# Changing a minibinder against glucosamine 6-phosphate N-acetyltransferase

The binder covered an exposed strand near the N-terminus of a eukaryotic glucosamine 6-phosphate N-acetyltransferase, along with the loop after it, neighboring strands and one face of a helix. All structures and binding effects here were computed, and none was checked by experiment.

Target sequence: MSKRSDTYKVAVIEDLDKRQIIATATLVVELKFIRGCAKCGHIEDVVVDSTYRGLRLGLRVIEALMAAAQELGCYKVILDCSEDNVPFYEKCGLTRKEVQMVKYL

Starting binder, 94 residues: KILLLVIFNVKAENEGISEEDAAKLLKELKEKAKFYFKNGFPPDDDDEEDSSVIKLLISFFKSLAESNGFSFSPTYYRFEVDDDDDDDDDDDDN

Predicted structure:
């Protein structure tokens, strides 16, 4: 089974007055050749500057990436997050599905 | 307050690009974005006209992506946030 990622979208938000990046997130689109080139989106590295809480910047970057994934024909978008962040992603429209297992080498 | 959301769209130009090259490019894009998240805009930049961080990122990423066989394009969203009235939206962002 072969996987290939050929499309990347990096979302950033700048506060123009401060000339500073204050939020970021990444969408990686995986092509699944076995399933007739189905597309699965992966969201990674979501960070929002804590001094900008209450402005819904996390929601804005996630919504922008979800719209982009939908336009690309992704049939799903997945991510991993801490337990503390599950309520936030549920407000973004994701549902809890599985848990990540890791082994550091 | 006016904020600028930009999506940097990067796509492989052909199927011959290795997974290693794609991973390296993505790592460089993320590291550059993280740098400006922590450090802000350098104070002694001689190109200070229209000196948003995103314009600098666009120039850097376009050159890097195209040199490595990827197409690059930005998508812009400009929006305002109301720092004083945001609690009207019943927002619960823990």
């Amino acid at each position: 089974m072969s996987k290939r990622s050929d499309t990347y979208k990096v979302a950033v938000i700048e506060d123009l007055d401060k000339r500073q990046i204050i939020a970021t997130a990444t969408l990686v689109v995986e092509l699944k050749f076995i399933r007739g080139c189905a597309k699965c989106g992966h969201i990674e590295d979501v960070v929002v500057d804590s001094t900008y809480r209450g402005l819904r910047l996390g929601l804005r970057v996630i919504e922008a990436l979800m719209a982009a994934a939908q336009e690309l024909g992704c049939y799903k978008v997945i991510l991993d997050c801490s337990e503390d962040n599950v309520p936030f992603y549920e407000k973004c429209g994701l549902t809890r599905k599985e848990v990540q297992m890791v082994k550091y080498l | 307050k006016i904020l600028l959301l930009v999506i940097f769209n990067v796509k492989a130009e052909n199927e011959g690009i290795s997974e290693e090259d794609a991973a390296k490019l993505l790592k460089e894009l993320k590291e550059k974005a993280k740098f400006y998240f922590k450090n802000g805009f350098p104070p002694d930049d001689d190109d200070e006209e229209d000196s948003s961080v995103i314009k600098l990122l666009i120039s850097f990423f376009k050159s890097l992506a195209e040199s490595n066989g990827f197409s690059f394009s930005p998508t812009y969203y400009r929006f305002e946030v109301d720092d004083d009235d945001d609690d009207d939206d019943d927002d619960d962002d823990n």

The binder's first strand paired with the target's strand through backbone hydrogen bonds, while its two helices lay against the surrounding surface. Each candidate was made from the working design, the best so far, and compared with it.

## The first strand and the tail

A12M, in the binder's first strand, scored below the working design. Methionine kept alanine's backbone bond and packing with target Asp6, so its extra length bought nothing visible. Binder Glu19 also lost its hydrogen bond to target Ser5.

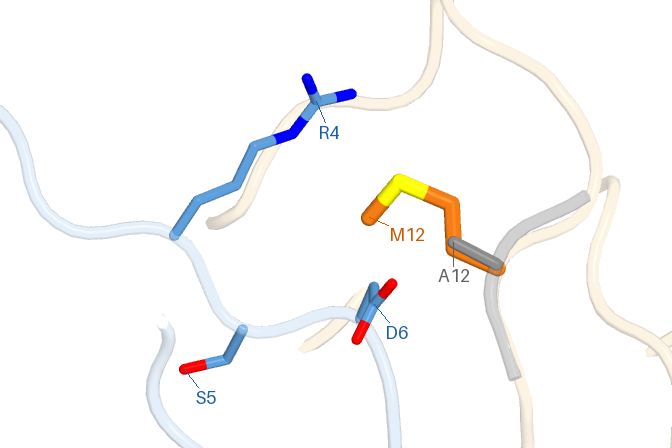
A12M near target Arg4, Ser5 and Asp6, with the old side chain gray, the new one orange and target residues blue. In every panel, a dashed line is a polar contact in that particular model; the text follows the consensus of the predictions, so the two can differ.

D92E, in the binder's acidic tail, scored about level and was not kept. Neither side chain held a steady target contact, and the charge stayed the same.

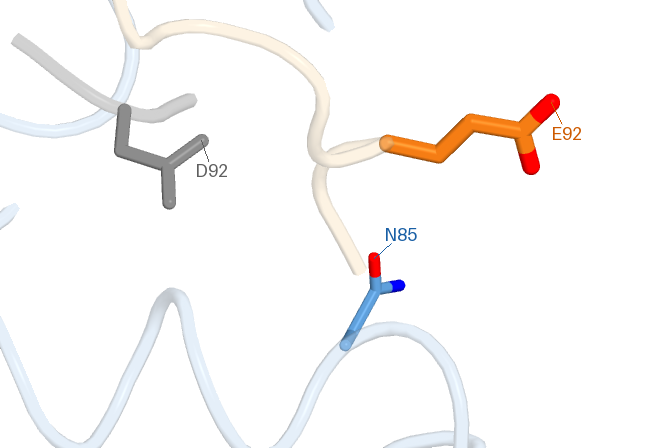
D92E near target Asn85, with the old binder overlaid on the new pose.

I2R with D91V was expected to enhance affinity, and the pair entered the working design. Just before the first strand, binder Ile2 had only grazed the target. Arginine made a backbone bond and packed with target Leu16, and its positive charge paired with target Asp17. In the tail, Val91 traded a salt bridge to target Arg56 for nonpolar contact with target Val48 and Phe88. Either change could have supplied the gain.

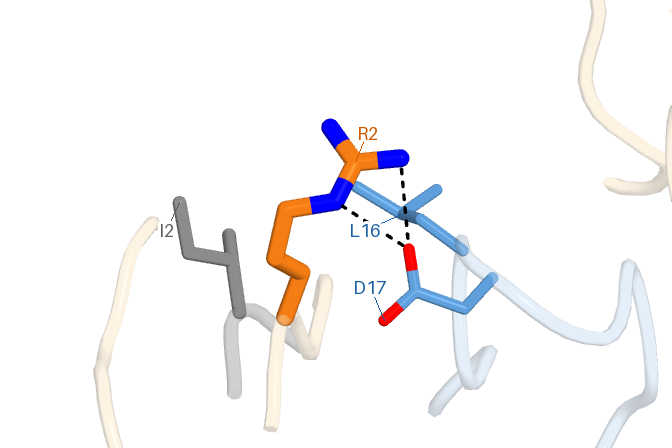
I2R beside target Leu16 and Asp17.

V6Y with S51D scored far below the working design. Tyrosine kept the strand's backbone bond to target Val12, adding packing there and a hydrogen bond to target Glu14. In the binder loop before the second helix, aspartate lost serine's hydrogen bond to target Arg19 despite its complementary charge. The blame could not be divided.

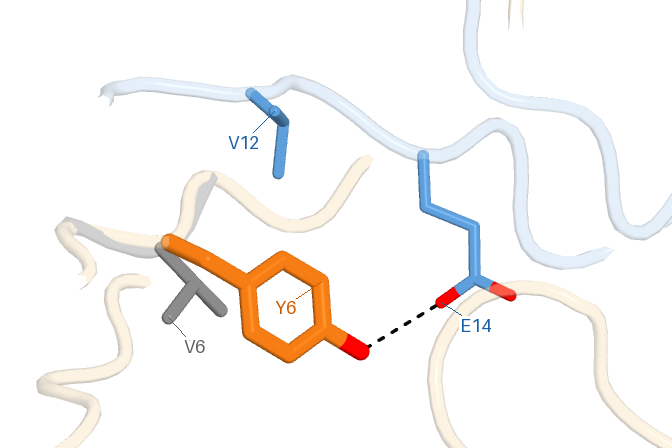
V6Y beside target Val12 and Glu14.

## The helices and the loop between them

Y36D with D47E made binding less likely, by the model. Tyr36, on the binder's first helix, had packed against target Ile21 and bonded to its backbone, whereas aspartate hardly reached it. Binder Phe37 and Phe41 lost hydrogen bonds too. Loop position 47 had no steady contact either way, making the missing ring the likelier cause.

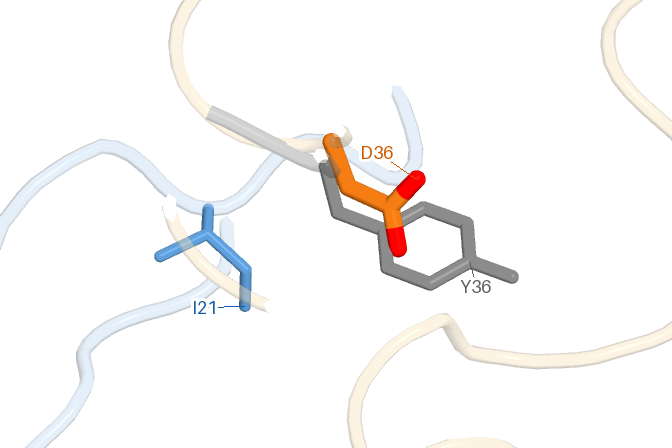
Y36D beside target Ile21.

E19A with Y36E, both on the binder's first helix, was expected to reduce affinity sharply. Alanine could not replace glutamate's hydrogen bond to the backbone of target Ser5, and Glu36 lost hold of target Ile21. An acid again seemed a poor partner for that nonpolar residue, although neither change was isolated.

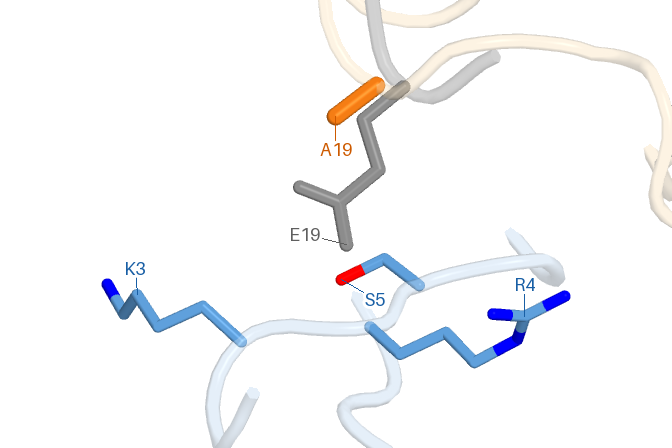
E19A near target Lys3, Arg4 and Ser5.

D44V scored below the working design. This binder loop position went from no steady contact to brushing target Arg19. Binder Tyr36 and Phe41 lost backbone bonds to target Ile21 and Lys18, suggesting an indirect effect through the loop's shape.

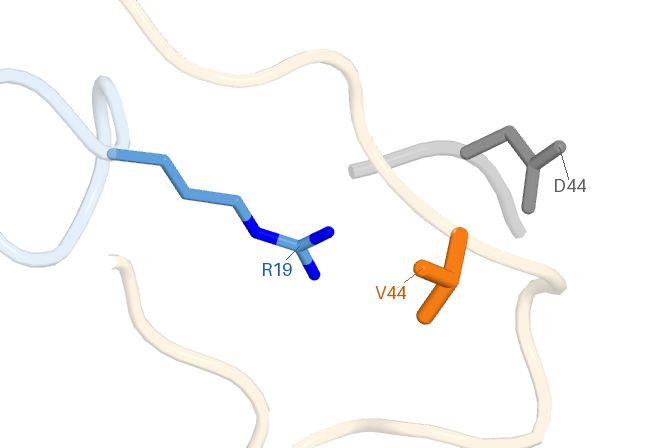
D44V near target Arg19, with the old binder overlaid on the new pose.

With V53A, on the binder's second helix, the model made binding less likely. Valine had packed against target Glu14, Arg19 and Ile21. Alanine kept the backbone hydrogen bond to Glu14 but packed only on Ile21, probably being too small to fill the space.

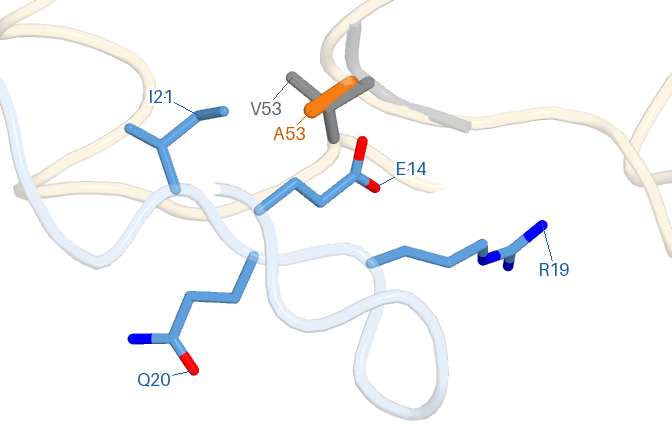
V53A among target Glu14, Arg19, Gln20 and Ile21.

## The paired strands and the surface around target Arg19

L3Q with N9D, both in the binder's first strand, scored far lower. Leucine had packed against target Asp15 and Ile22, while polar glutamine only skimmed this largely nonpolar patch. Asp9 turned a hydrogen bond with target Lys9 into a salt bridge, which was not enough to rescue the pair.

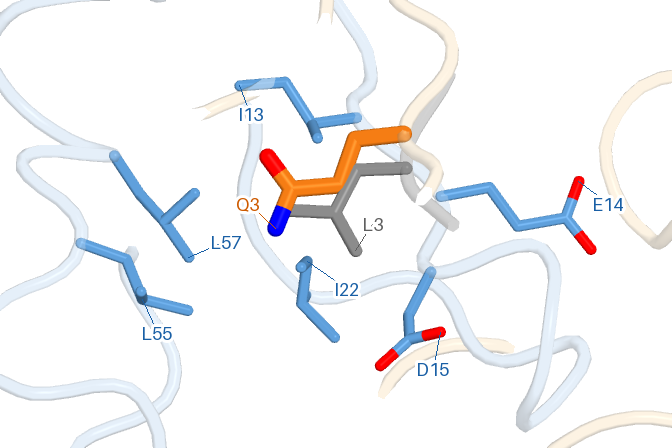
L3Q among target Ile13, Glu14, Asp15, Ile22, Leu55 and Leu57.

S51W was expected to enhance affinity and joined the working design. Serine had offered target Arg19 a hydrogen bond. Tryptophan bonded to that residue through its backbone and also packed against it. A broad aromatic ring suits arginine's long chain and flat charged end, which plausibly explained the gain.

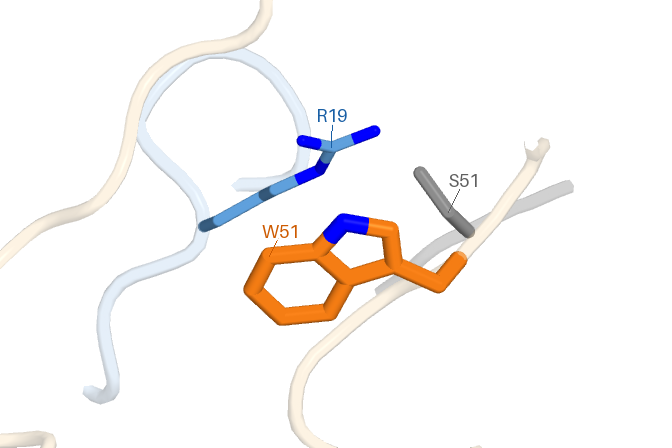
S51W beside target Arg19.

V6A with V53A left the binder much less likely to bind, by the model. Binder Ala6 kept the backbone bond to target Val12, so its contacts revealed no penalty. Binder Ala53 again gave up packing on target Glu14 and Arg19.

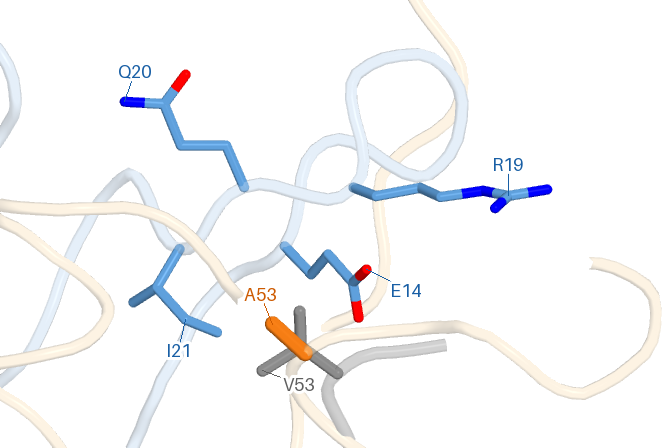
V53A among target Glu14, Arg19, Gln20 and Ile21.

K11E with D92V scored far below the working design. In the binder's first strand, lysine had grazed target Asp6 and Thr7, and glutamate packed on Thr7. The tail gained a backbone hydrogen bond from Val92 to target Asn85, but binder Asp47 lost its salt bridge to target Arg19. Reversing the charge near Asp6 may have hurt, though that was not tested separately.

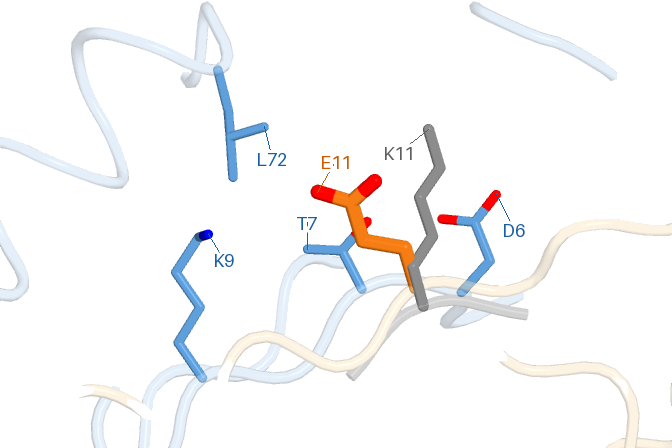
K11E near target Asp6, Thr7, Lys9 and Leu72.

V53A alone, now alongside binder Trp51, was expected to reduce affinity greatly. Alanine kept its packing on target Arg19 but lost it on target Glu14 and Ile21. The surviving contact differed from before, yet the smaller side chain again reached only one of valine's partners.

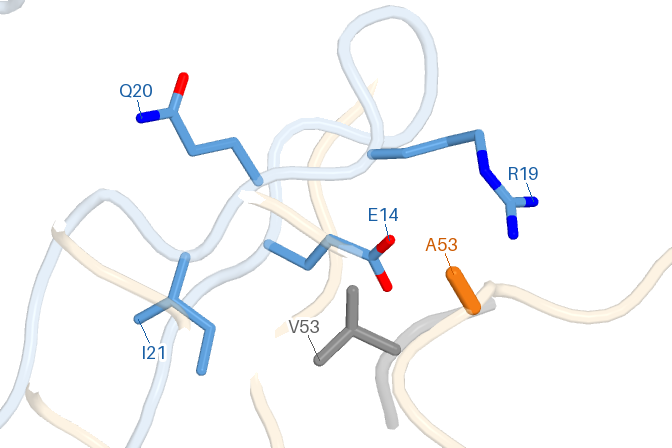
V53A among target Glu14, Arg19, Gln20 and Ile21.

S52T left the predicted affinity essentially unchanged and was not adopted. In the binder loop, serine had brushed target Glu14 and Leu16. Threonine, a methyl group larger, packed on Leu16 with no evident benefit.

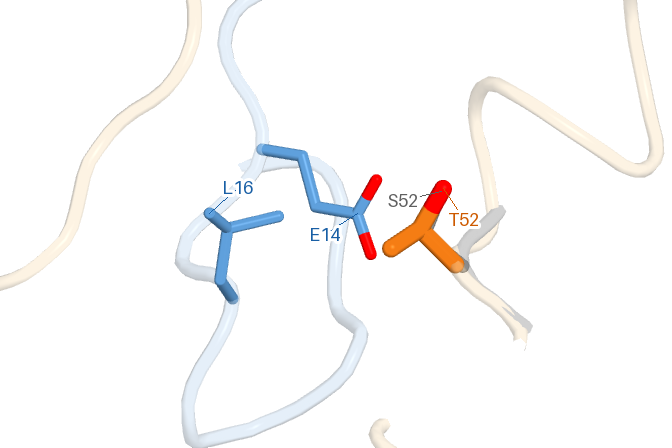
S52T beside target Glu14 and Leu16.

I7V with G40S scored far lower. From the binder's first strand, isoleucine had reached target Lys9 and Ala11 as well as Ala64 and Leu65 on the target's helix. The shorter valine lost both helix contacts. Loop position 40 only grazed target Lys18, Arg19 and Gln20 either way, but serine may have restricted a backbone that glycine left flexible. The pose shifted, and either change could have been responsible.

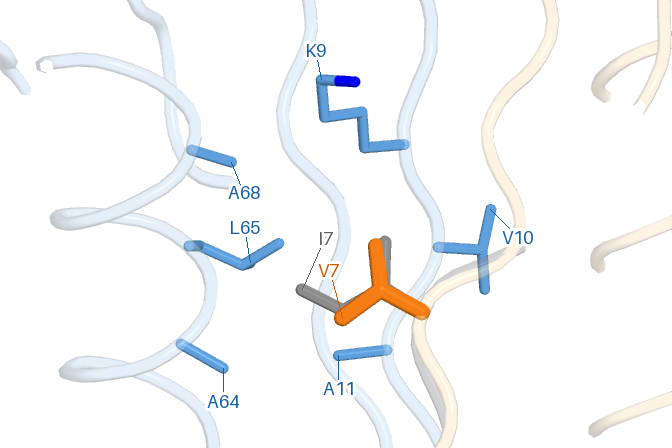
I7V among target Lys9, Val10, Ala11, Ala64, Leu65 and Ala68.

## The second helix, its preceding loop and the tail

V53A with D92V was much less likely to bind, by the model. Binder Ala53 lost packing on target Glu14 and Ile21, and Val92 made its backbone hydrogen bond to target Asn85. V53A alone had fared similarly, so it could account for the drop.

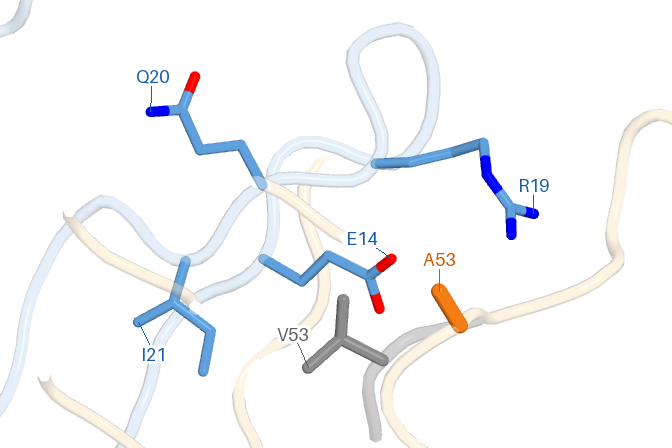
V53A among target Glu14, Arg19, Gln20 and Ile21.

W51L with D92V scored below the working design. Leucine kept the backbone hydrogen bond to target Arg19 but lost tryptophan's packing, while binder Val92 again reached target Asn85. This fitted a preference for the ring at 51, although D92V was never tried alone.

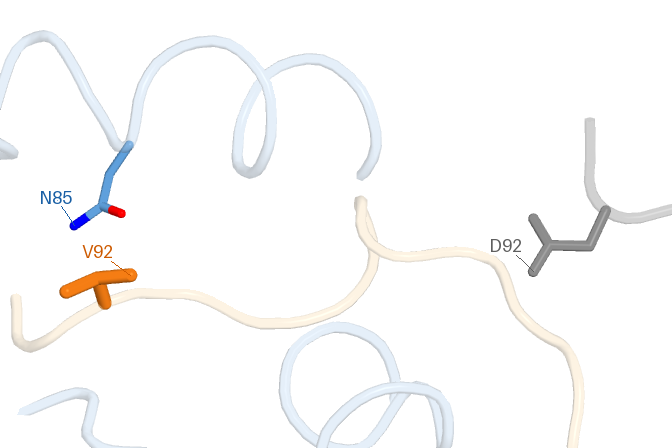
D92V near target Asn85, with the old binder overlaid on the new pose.

## The interface as a whole

The best design carried I2R, D91V and S51W. It scored far above the starting binder, with a confidently predicted interface.

Final sequence: KRLLLVIFNVKAENEGISEEDAAKLLKELKEKAKFYFKNGFPPDDDDEEDWSVIKLLISFFKSLAESNGFSFSPTYYRFEVDDDDDDDDDVDDN

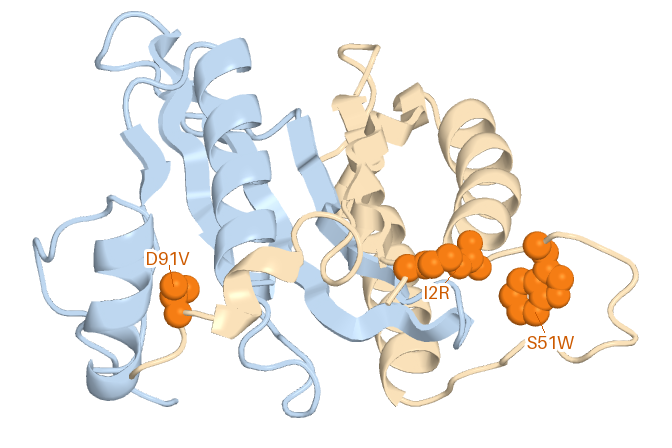
The final complex, with the target pale blue, the binder pale orange and side chains that differ from the start as orange spheres.

The predictions favored a binder strand paired along target Asp6 to Leu16, with nonpolar Leu3, Leu5 and Ile7 covering the adjacent strands and helix. They also favored binder Arg2 beside target Asp17, although it arrived together with Val91, which held no steady contact in the final model.

Around target Arg19 and Ile21, the clearest preferences were tryptophan at binder position 51 and valine over alanine at 53. Changes in pairs suggested keeping aromatic Tyr36 against target Ile21. Binder Phe37, packed on target Ile21, Ile22 and Val48, and binder Lys30, paired with target Glu44 and Asp45, also carried the interface but were never varied.

The models argued against alanine at binder position 53, methionine at 12 and valine at 44, and more tentatively against acids at 11 or 36, glutamine at 3 and a shorter side chain at 7. New hydrogen bonds or salt bridges did not make up for candidates that gave up close packing elsewhere.